Student: How does a small protein grip a mostly helical surface where aromatic and aliphatic side chains lie among lysines, arginines and glutamates? That is the problem posed by a reverse transcriptase zinc-binding domain-containing protein from Dendrobium catenatum.

The target sequence, possibly a single domain, is: MAISGGLKTADSLLAKGIIVDPNCALCHCYAESVSHLFFECDYSFSIISKLMSNLGYLLFRPNVLQIFEYIKDTHDKNKEFYYLLICTSVYFIWRERNERKFGGNSVSSTSLALKIKAAVLSKIMRWKSREILMDLL

The starting minibinder, 70 residues long, is: DRAERIAERVTKAIKEEGDYEKAGRLMQNVDEDEFIDIMLILLEDPEIREVFSDKSKLLIFFKNVFKLHN

The two are predicted to dock like this:
């Protein structure tokens, strides 16, 4: 029988360190990195899946670069909306990650996606209205 | 307008200076509403969109927006 007090203590400390070191505050499953947060992470991927549903993806778990390359290569008339949507998603996901690390309150991925969409749509609508007014003048 | 002035400075850093660290640092003191306004202005420029399709440049920019250590 393995003498287990010291080995279990060392294993317990390693296990506790391992548990503490799954550092992604959003999914709690993997170490944090830029590539994980955007968008290997289940939390962040669920957000872009909801927001990008009309555009489609070429990839299962895209990173930000892959999304930008996809939008660049399309002739979708709303590509500026999708560029802004992705950049805003990165910003809001980072803010949520910070809130979870320091604040204690958290927002579901569904609620954050709706907030991102609403914020972007209100800006895009004003932008298009501004362009229309300039064209008439 | 503060967002327009910041967007102009970020645009110059990206297009004229090639300094993506500076571009990101200029974004550090904006609120959510200003961030969206600035990004809207930046993303209208196809040259800036092309820069953001480059992995190393995009990563340097966002790391400096969020004050991440390299």
């Amino acid at each position: 029988m393995a003498i287990s007090g010291g080995l279990k203590t060392a294993d317990s400390l390693l296990a506790k360190g391992i548990i503490v070191d799954p550092n992604c505050a959003l999914c709690h499953c993997y170490a944090e990195s830029v590539s994980h947060l955007f968008f290997e992470c289940d939390y962040s991927f669920s957000i872009i899946s909801k927001l990008m549903s009309n555009l489609g993806y070429l990839l299962f778990r895209p990173n930000v670069l892959q999304i930008f390359e996809y939008i660049k290569d399309t002739h979708d008339k709303n590509k500026e909306f999708y560029y802004l949507l992705i950049c805003t998603s990165v910003y809001f996901i980072w803010r949520e990650r910070n809130e979870r690390k320091f604040g204690g309150n958290s927002v579901s991925s569904t609620s954050l996606a709706l907030k991102i969409k609403a914020a972007v749509l209100s800006k895009i609508m004003r932008w298009k209205s501004r362009e229309i007014l300039m064209d008439l003048l | 307008d503060r967002a327009e002035r910041i967007a102009e400075r970020v645009t110059k850093a990206i297009k004229e200076e090639g300094d993506y660290e500076k571009a990101g640092r200029l974004m550090q003191n904006v609120d959510e509403d200003e961030f969206i306004d600035i990004m809207l202005i930046l993303l209208e420029d196809p040259e800036i969109r092309e820069v953001f399709s480059d992995k190393s440049k995009l990563l340097i920019f966002f790391k400096n927006v969020f004050k991440l250590h390299n």

Tutor: It has to suit both the shape and the charges. All the structures and binding effects we discuss are computed predictions, with no laboratory measurement behind them.

Student: Binder I36, in helix 3, sits against target L84, T88, A119 and K123. What does I36E do?

Tutor: It causes a large predicted loss, and the model cannot place the binder with confidence. Burying a carboxylate in this largely nonpolar spot is probably too costly. The start remains the parent sequence, the best so far, on which each variant is built.

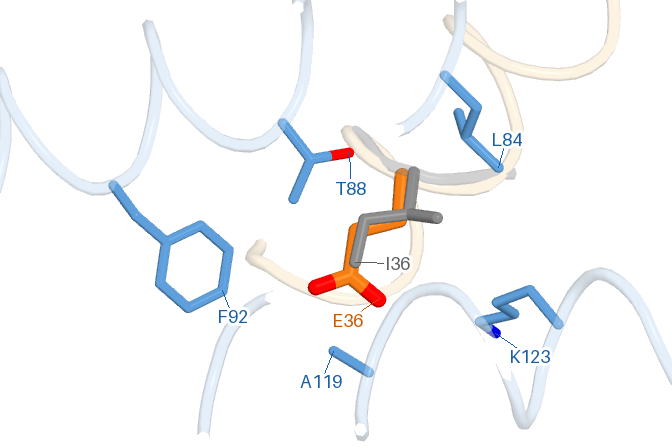
I36E laid onto the parent's pose near target L84, T88, A119 and K123, with the old side chain gray, the new one orange and the target's residues blue. Dashes in these pictures mark polar contacts in a single prediction; the text counts only contacts that most of the models share.

Student: Further along that helix, L40 touches target L84 and W127. What about L40R?

Tutor: Predicted binding is improved, so this becomes the parent sequence. R40 keeps both contacts, and binder F62 now meets target C87. Arginine's hydrocarbon stem can plausibly stand in for leucine, though that alone doesn't explain the gain.

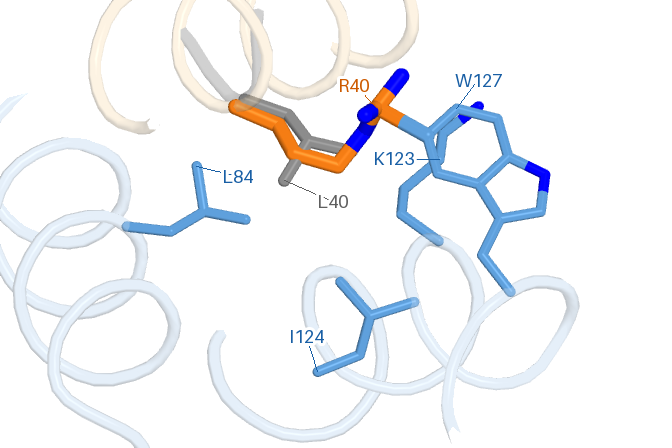
L40R beside target L84, K123, I124 and W127.

Student: Back at I36, among target L84, T88, A119 and K123, how does I36Y fare?

Tutor: It is far less likely to bind, by the model, and no reliable arrangement emerges. With glutamate also disfavored, I infer a pocket suited to a medium-sized nonpolar side chain.

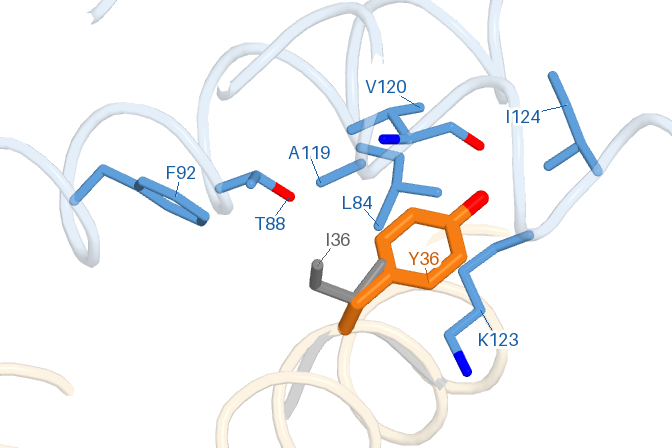
I36Y laid onto the parent's pose among target L84, T88, F92, A119 and K123.

Student: D33, also in helix 3, forms a salt bridge with target K123. What follows from D33Y?

Tutor: A predicted loss. Tyrosine still rests against K123 but cannot pair with its charge, which probably accounts for the difference.

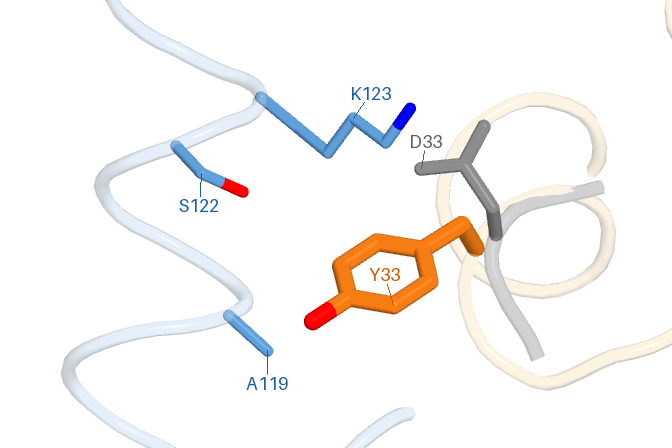
D33Y with target A119, S122 and K123.

Student: E50, in helix 4, has a salt bridge to target K72. And E50R?

Tutor: Predicted binding is essentially unchanged, so the parent sequence stays. R50 finds no lasting partner, while the backbone of binder V30 gains a hydrogen bond to target Y91. The K72 bridge seems to contribute little.

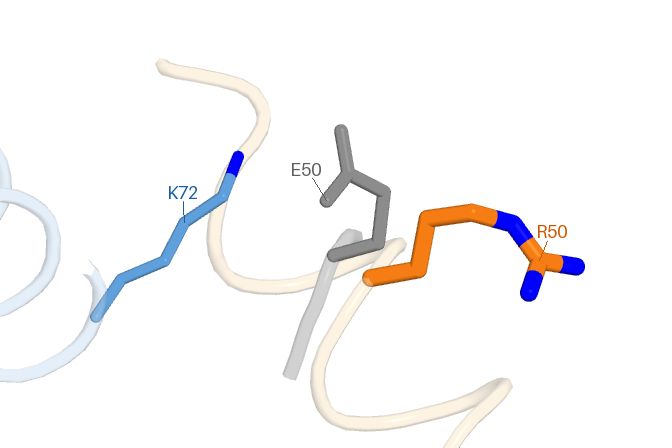
E50R near target K72.

Student: In the same helix, F52 lies against target F68. What happens with F52Y?

Tutor: Predicted binding is reduced. The ring still meets F68, and binder L58 now does too, so the contacts offer no clear cause. Perhaps the added hydroxyl loses water without finding a partner.

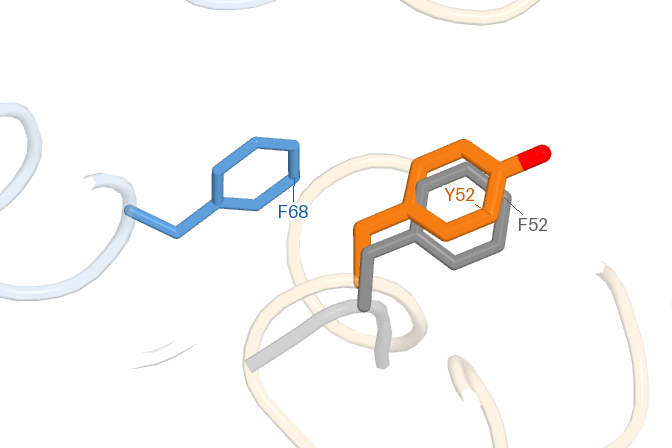
F52Y next to target F68.

Student: L43 in helix 3 touches target F68, Y83 and C87, while F66 in helix 5 touches target V90, Y91 and W94. What does L43K/F66L give?

Tutor: A large predicted loss, with no dependable placement of the binder. A charge among nonpolar neighbors could be responsible, as could the missing ring, but this variant cannot separate them.

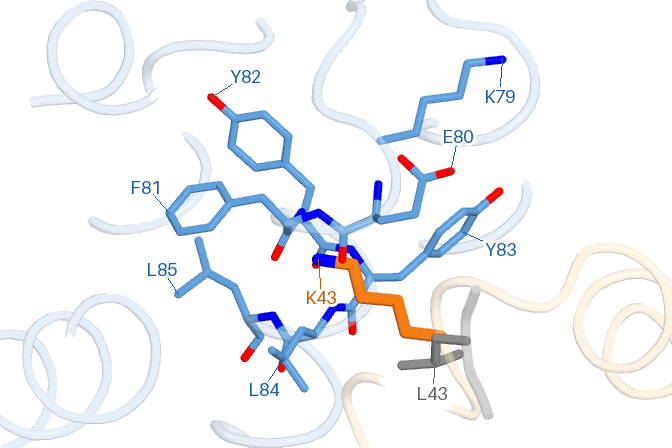
L43K laid onto the parent's pose near target E80, Y83 and L84.

Student: F35, in helix 3, leans on target Y91. How about F35N?

Tutor: Predicted binding is sharply reduced, and the complex becomes uncertain. Small, polar asparagine presumably cannot cover the tyrosine as an aromatic ring does.

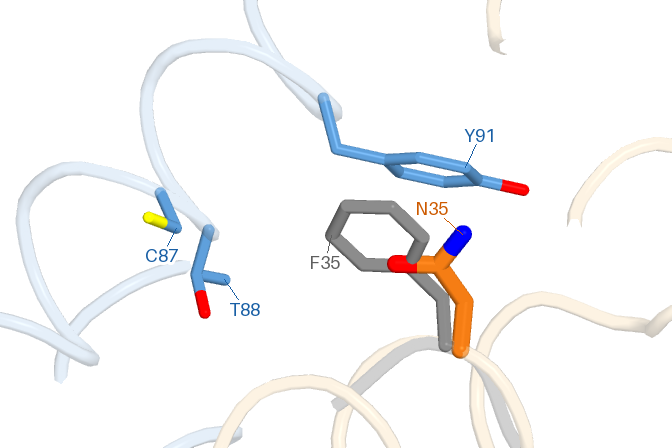
F35N laid onto the parent's pose beside target C87, T88 and Y91.

Student: Nearby, binder E32 lies along target Y91 and F92. What is the effect of E32M?

Tutor: That variant is less likely to bind, by the model. Methionine keeps both contacts and adds target A119, but the binder shifts. Its R40 gains a salt bridge to target E80, while its D37, E50 and F62 lose target K123, K72 and C87, respectively. The rearrangement may cost more than it returns.

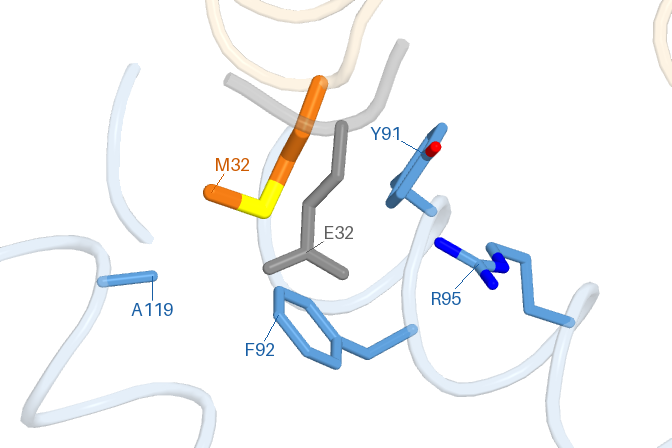
E32M among target Y91, F92, R95 and A119.

Student: Returning to E50 and its bridge with target K72, what does E50I do?

Tutor: There is no clear predicted gain or loss, and E50 is retained. Isoleucine makes no persistent contact, and the binder shifts, trading some contacts for others. Both changes here suggest that the bridge is dispensable.

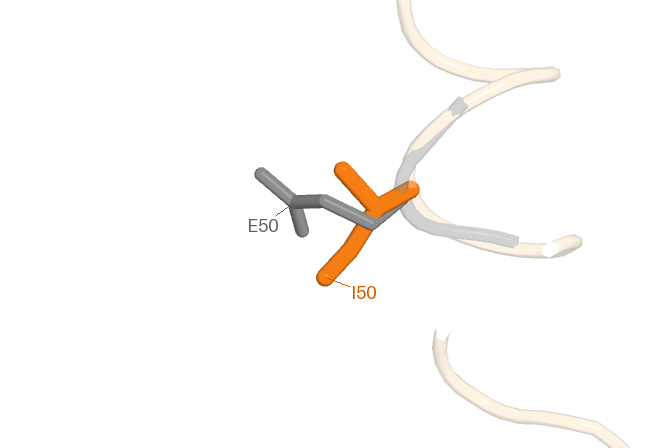
E50I with the old binder laid onto the new pose and no target residue close enough to draw.

Student: E32 touches target Y91 and F92, and F66 touches target V90, Y91 and W94. What about E32F/F66V?

Tutor: Predicted binding is greatly reduced, and the model settles on no trustworthy complex. Both variants that shrink F66 fare badly, hinting that its ring matters, but each carries another change that could be to blame.

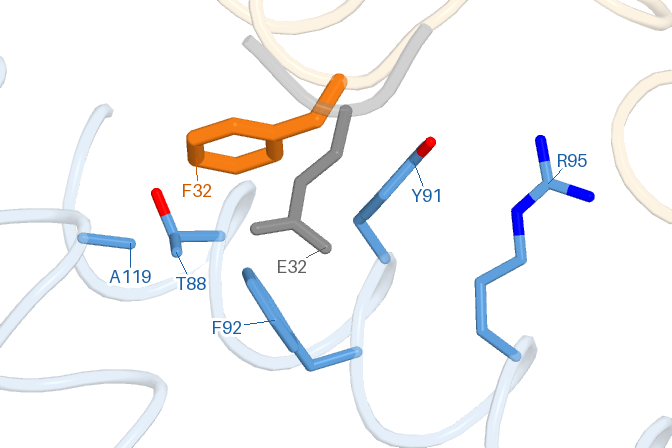
E32F with target T88, Y91, F92, R95 and A119.

Student: What if L43, against target F68, Y83 and C87, changes alone, as L43V?

Tutor: That brings a predicted gain, and V43 joins R40 in the parent sequence. Valine meets target E80, Y83 and L84. Binder I36 exchanges target L84 and A119 for F92, R40 reaches target K123, and F52 leaves target F68. A shorter side chain may let helix 3 settle more comfortably.

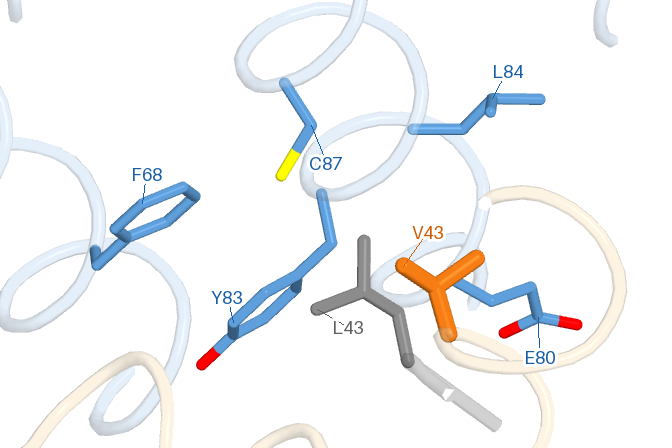
L43V amid target F68, E80, Y83, L84 and C87.

Student: R40 now touches target L84, K123 and W127, hydrogen-bonds to the K123 backbone, and sits near the target's positive R126. What does the reversal R40L do?

Tutor: It makes the design less likely to bind, by the model. Leucine keeps the packing but cannot make that hydrogen bond, and binder E44 loses its own to target W127. Arginine is preferred in both comparisons, probably because it combines a nonpolar stem with a polar tip.

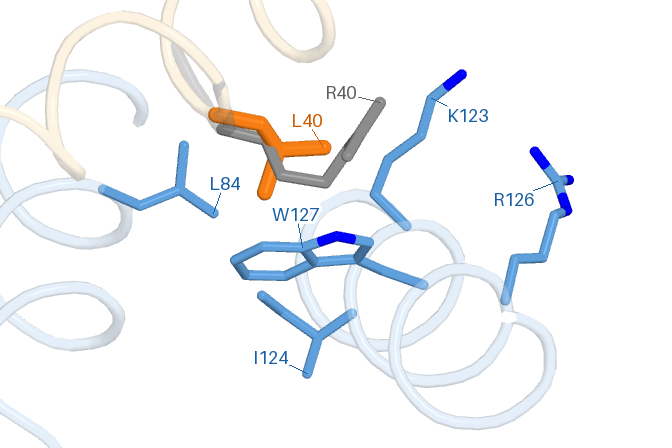
R40L beside target L84, K123, R126 and W127.

Student: V43 contacts target E80, Y83 and L84, and N70, at the binder's tail, only grazes target I3. How does V43A/N70Y compare?

Tutor: Predicted binding is about level, and neither change is kept. Alanine still reaches E80 and L84, Y70 has no stable partner, and binder F52 regains target F68. Position 43 appears to tolerate a small residue, though the paired change limits that inference.

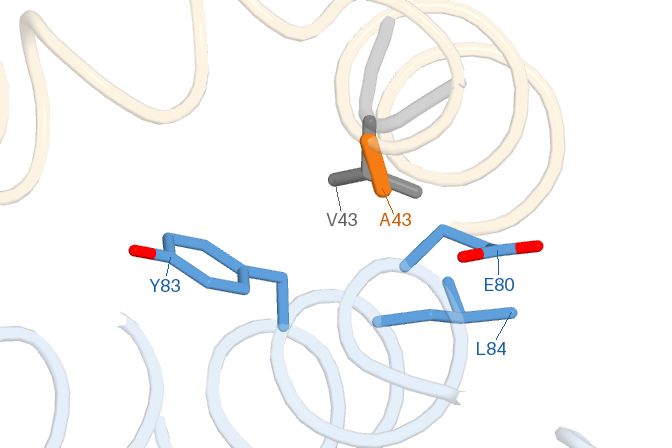
V43A with target E80, Y83 and L84.

Student: In helix 5, L58 rests on target F68. And L58V?

Tutor: Predicted binding is effectively unchanged, so leucine stays. Valine also reaches F68, apparently doing the same job.

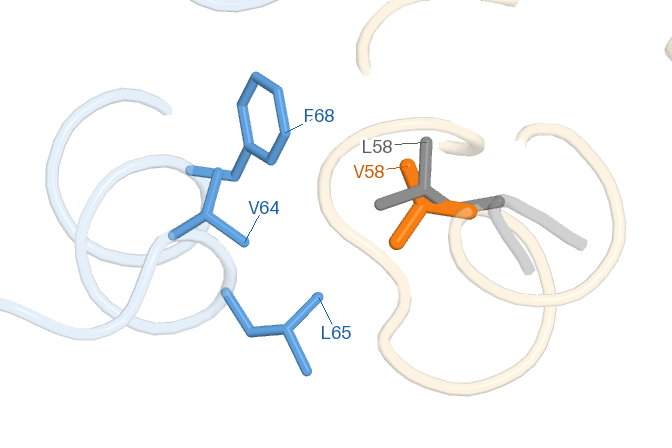
L58V near target V64, L65 and F68.

Student: S53, in helix 4, hydrogen-bonds to target Y83. What comes of S53W?

Tutor: The result is a predicted loss. Tryptophan also hydrogen-bonds to Y83 and lies against it and target K72, with extra packing elsewhere. Binder E50 loses its K72 bridge, but that seems dispensable, so the contacts leave this outcome unexplained.

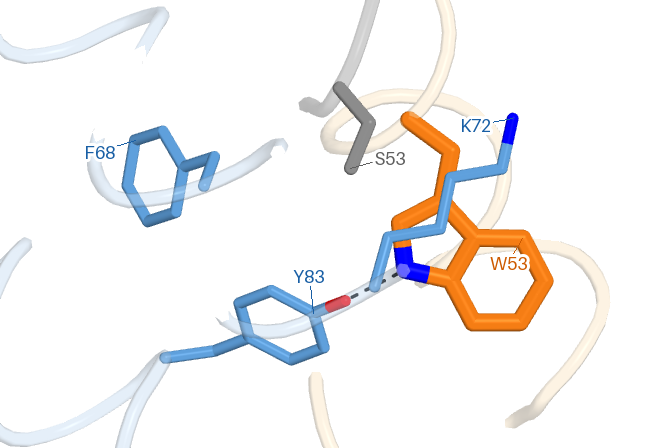
S53W beside target F68, K72 and Y83.

Student: D33 still pairs with target K123. What does D33W do?

Tutor: The variant is much less likely to bind, by the model. Tryptophan touches target L84 and K123, but the salt bridge is gone and the binder moves. As with tyrosine, aromatic bulk seems a poor substitute for the negative charge.

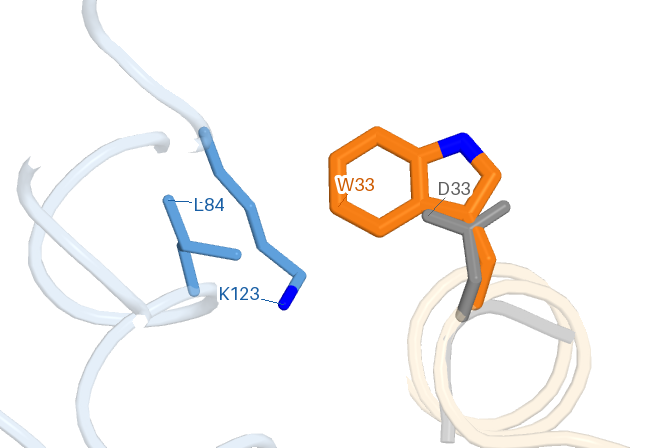
D33W near target L84 and K123, with the old binder laid onto the new pose.

Student: In helix 3, F35 contacts target Y91, and E44 touches and hydrogen-bonds to target W127. What about F35W/E44R?

Tutor: Predicted binding is improved, and both changes enter the parent sequence. W35 stays on Y91 and hydrogen-bonds to the backbone of target C87, while R44 forms a salt bridge with target E80. The binder shifts and gives up some packing, but its D33 pairs with target R126, and its V30 and E32 backbones hydrogen-bond to Y91. Either change, or both, could supply the gain.

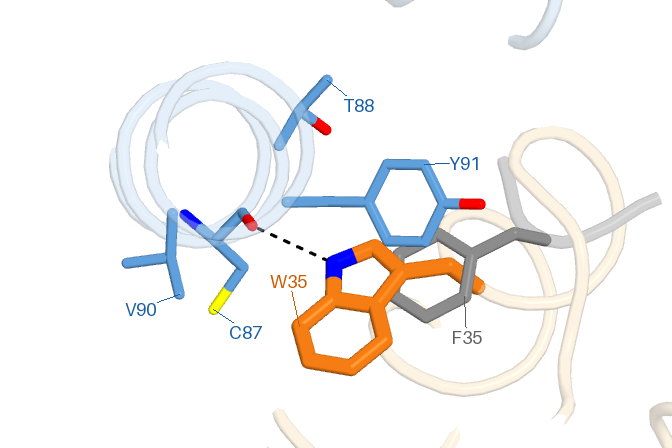
F35W among target C87, T88, V90 and Y91.

Student: In this parent sequence, F52 lies against target F68. How does F52L fare?

Tutor: Predicted binding holds about steady, so F52 remains. Leucine touches target F68 and Y83. Taken with F52Y, this suggests that being nonpolar matters more here than being aromatic.

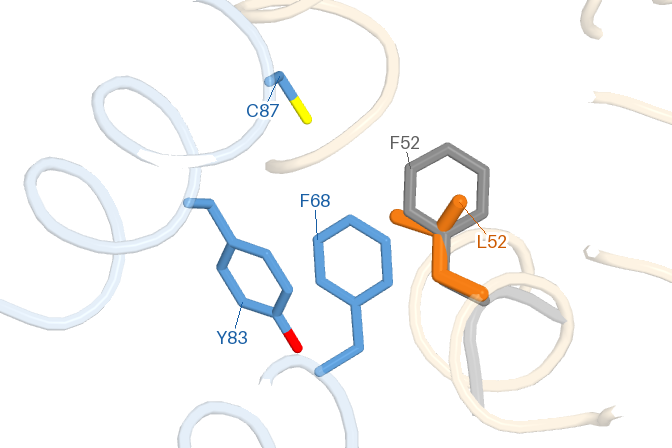
F52L with target F68, Y83 and C87.

Student: Which design is best overall?

Tutor: The one carrying F35W/L40R/L43V/E44R, which is far more likely to bind than the start, by the model, and has a confidently predicted interface.

Its sequence is: DRAERIAERVTKAIKEEGDYEKAGRLMQNVDEDEWIDIMRILVRDPEIREVFSDKSKLLIFFKNVFKLHN

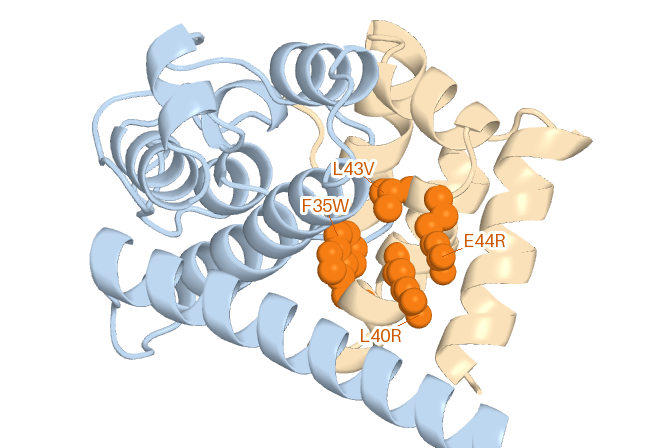
The whole final complex, with the target pale blue, the binder pale orange and side chains that differ from the start as orange spheres.

Student: So what does this target want from a binder?

Tutor: The predictions favor a closely fitted nonpolar face on helix 3. That means an aromatic residue at binder position 35 against target Y91, isoleucine at 36 beside target T88 and A119, and a small nonpolar residue at 43 near target Y83.

Around that face, they favor aspartate at 33 for target K123 and R126, and glutamate over methionine at 32, by target R95. Arginine is preferred at 40, where in the final model it lies on target W127 and pairs with target E80 and E131. Binder R44 also pairs with E80, though its support comes only alongside W35.

Helices 4 and 5 extend the nonpolar surface. Positions 52 and 58 accept smaller hydrophobic residues against target F68, while F66, against target V90 and W94, seems worth keeping. Position 50 is permissive.

The predictions argue against charge or a bulky ring at 36, a small polar residue at 35, aromatics at 33, tyrosine at 52 and tryptophan at 53. Extra contact alone does not ensure a predicted gain, since each side chain must suit its neighbors in size and polarity.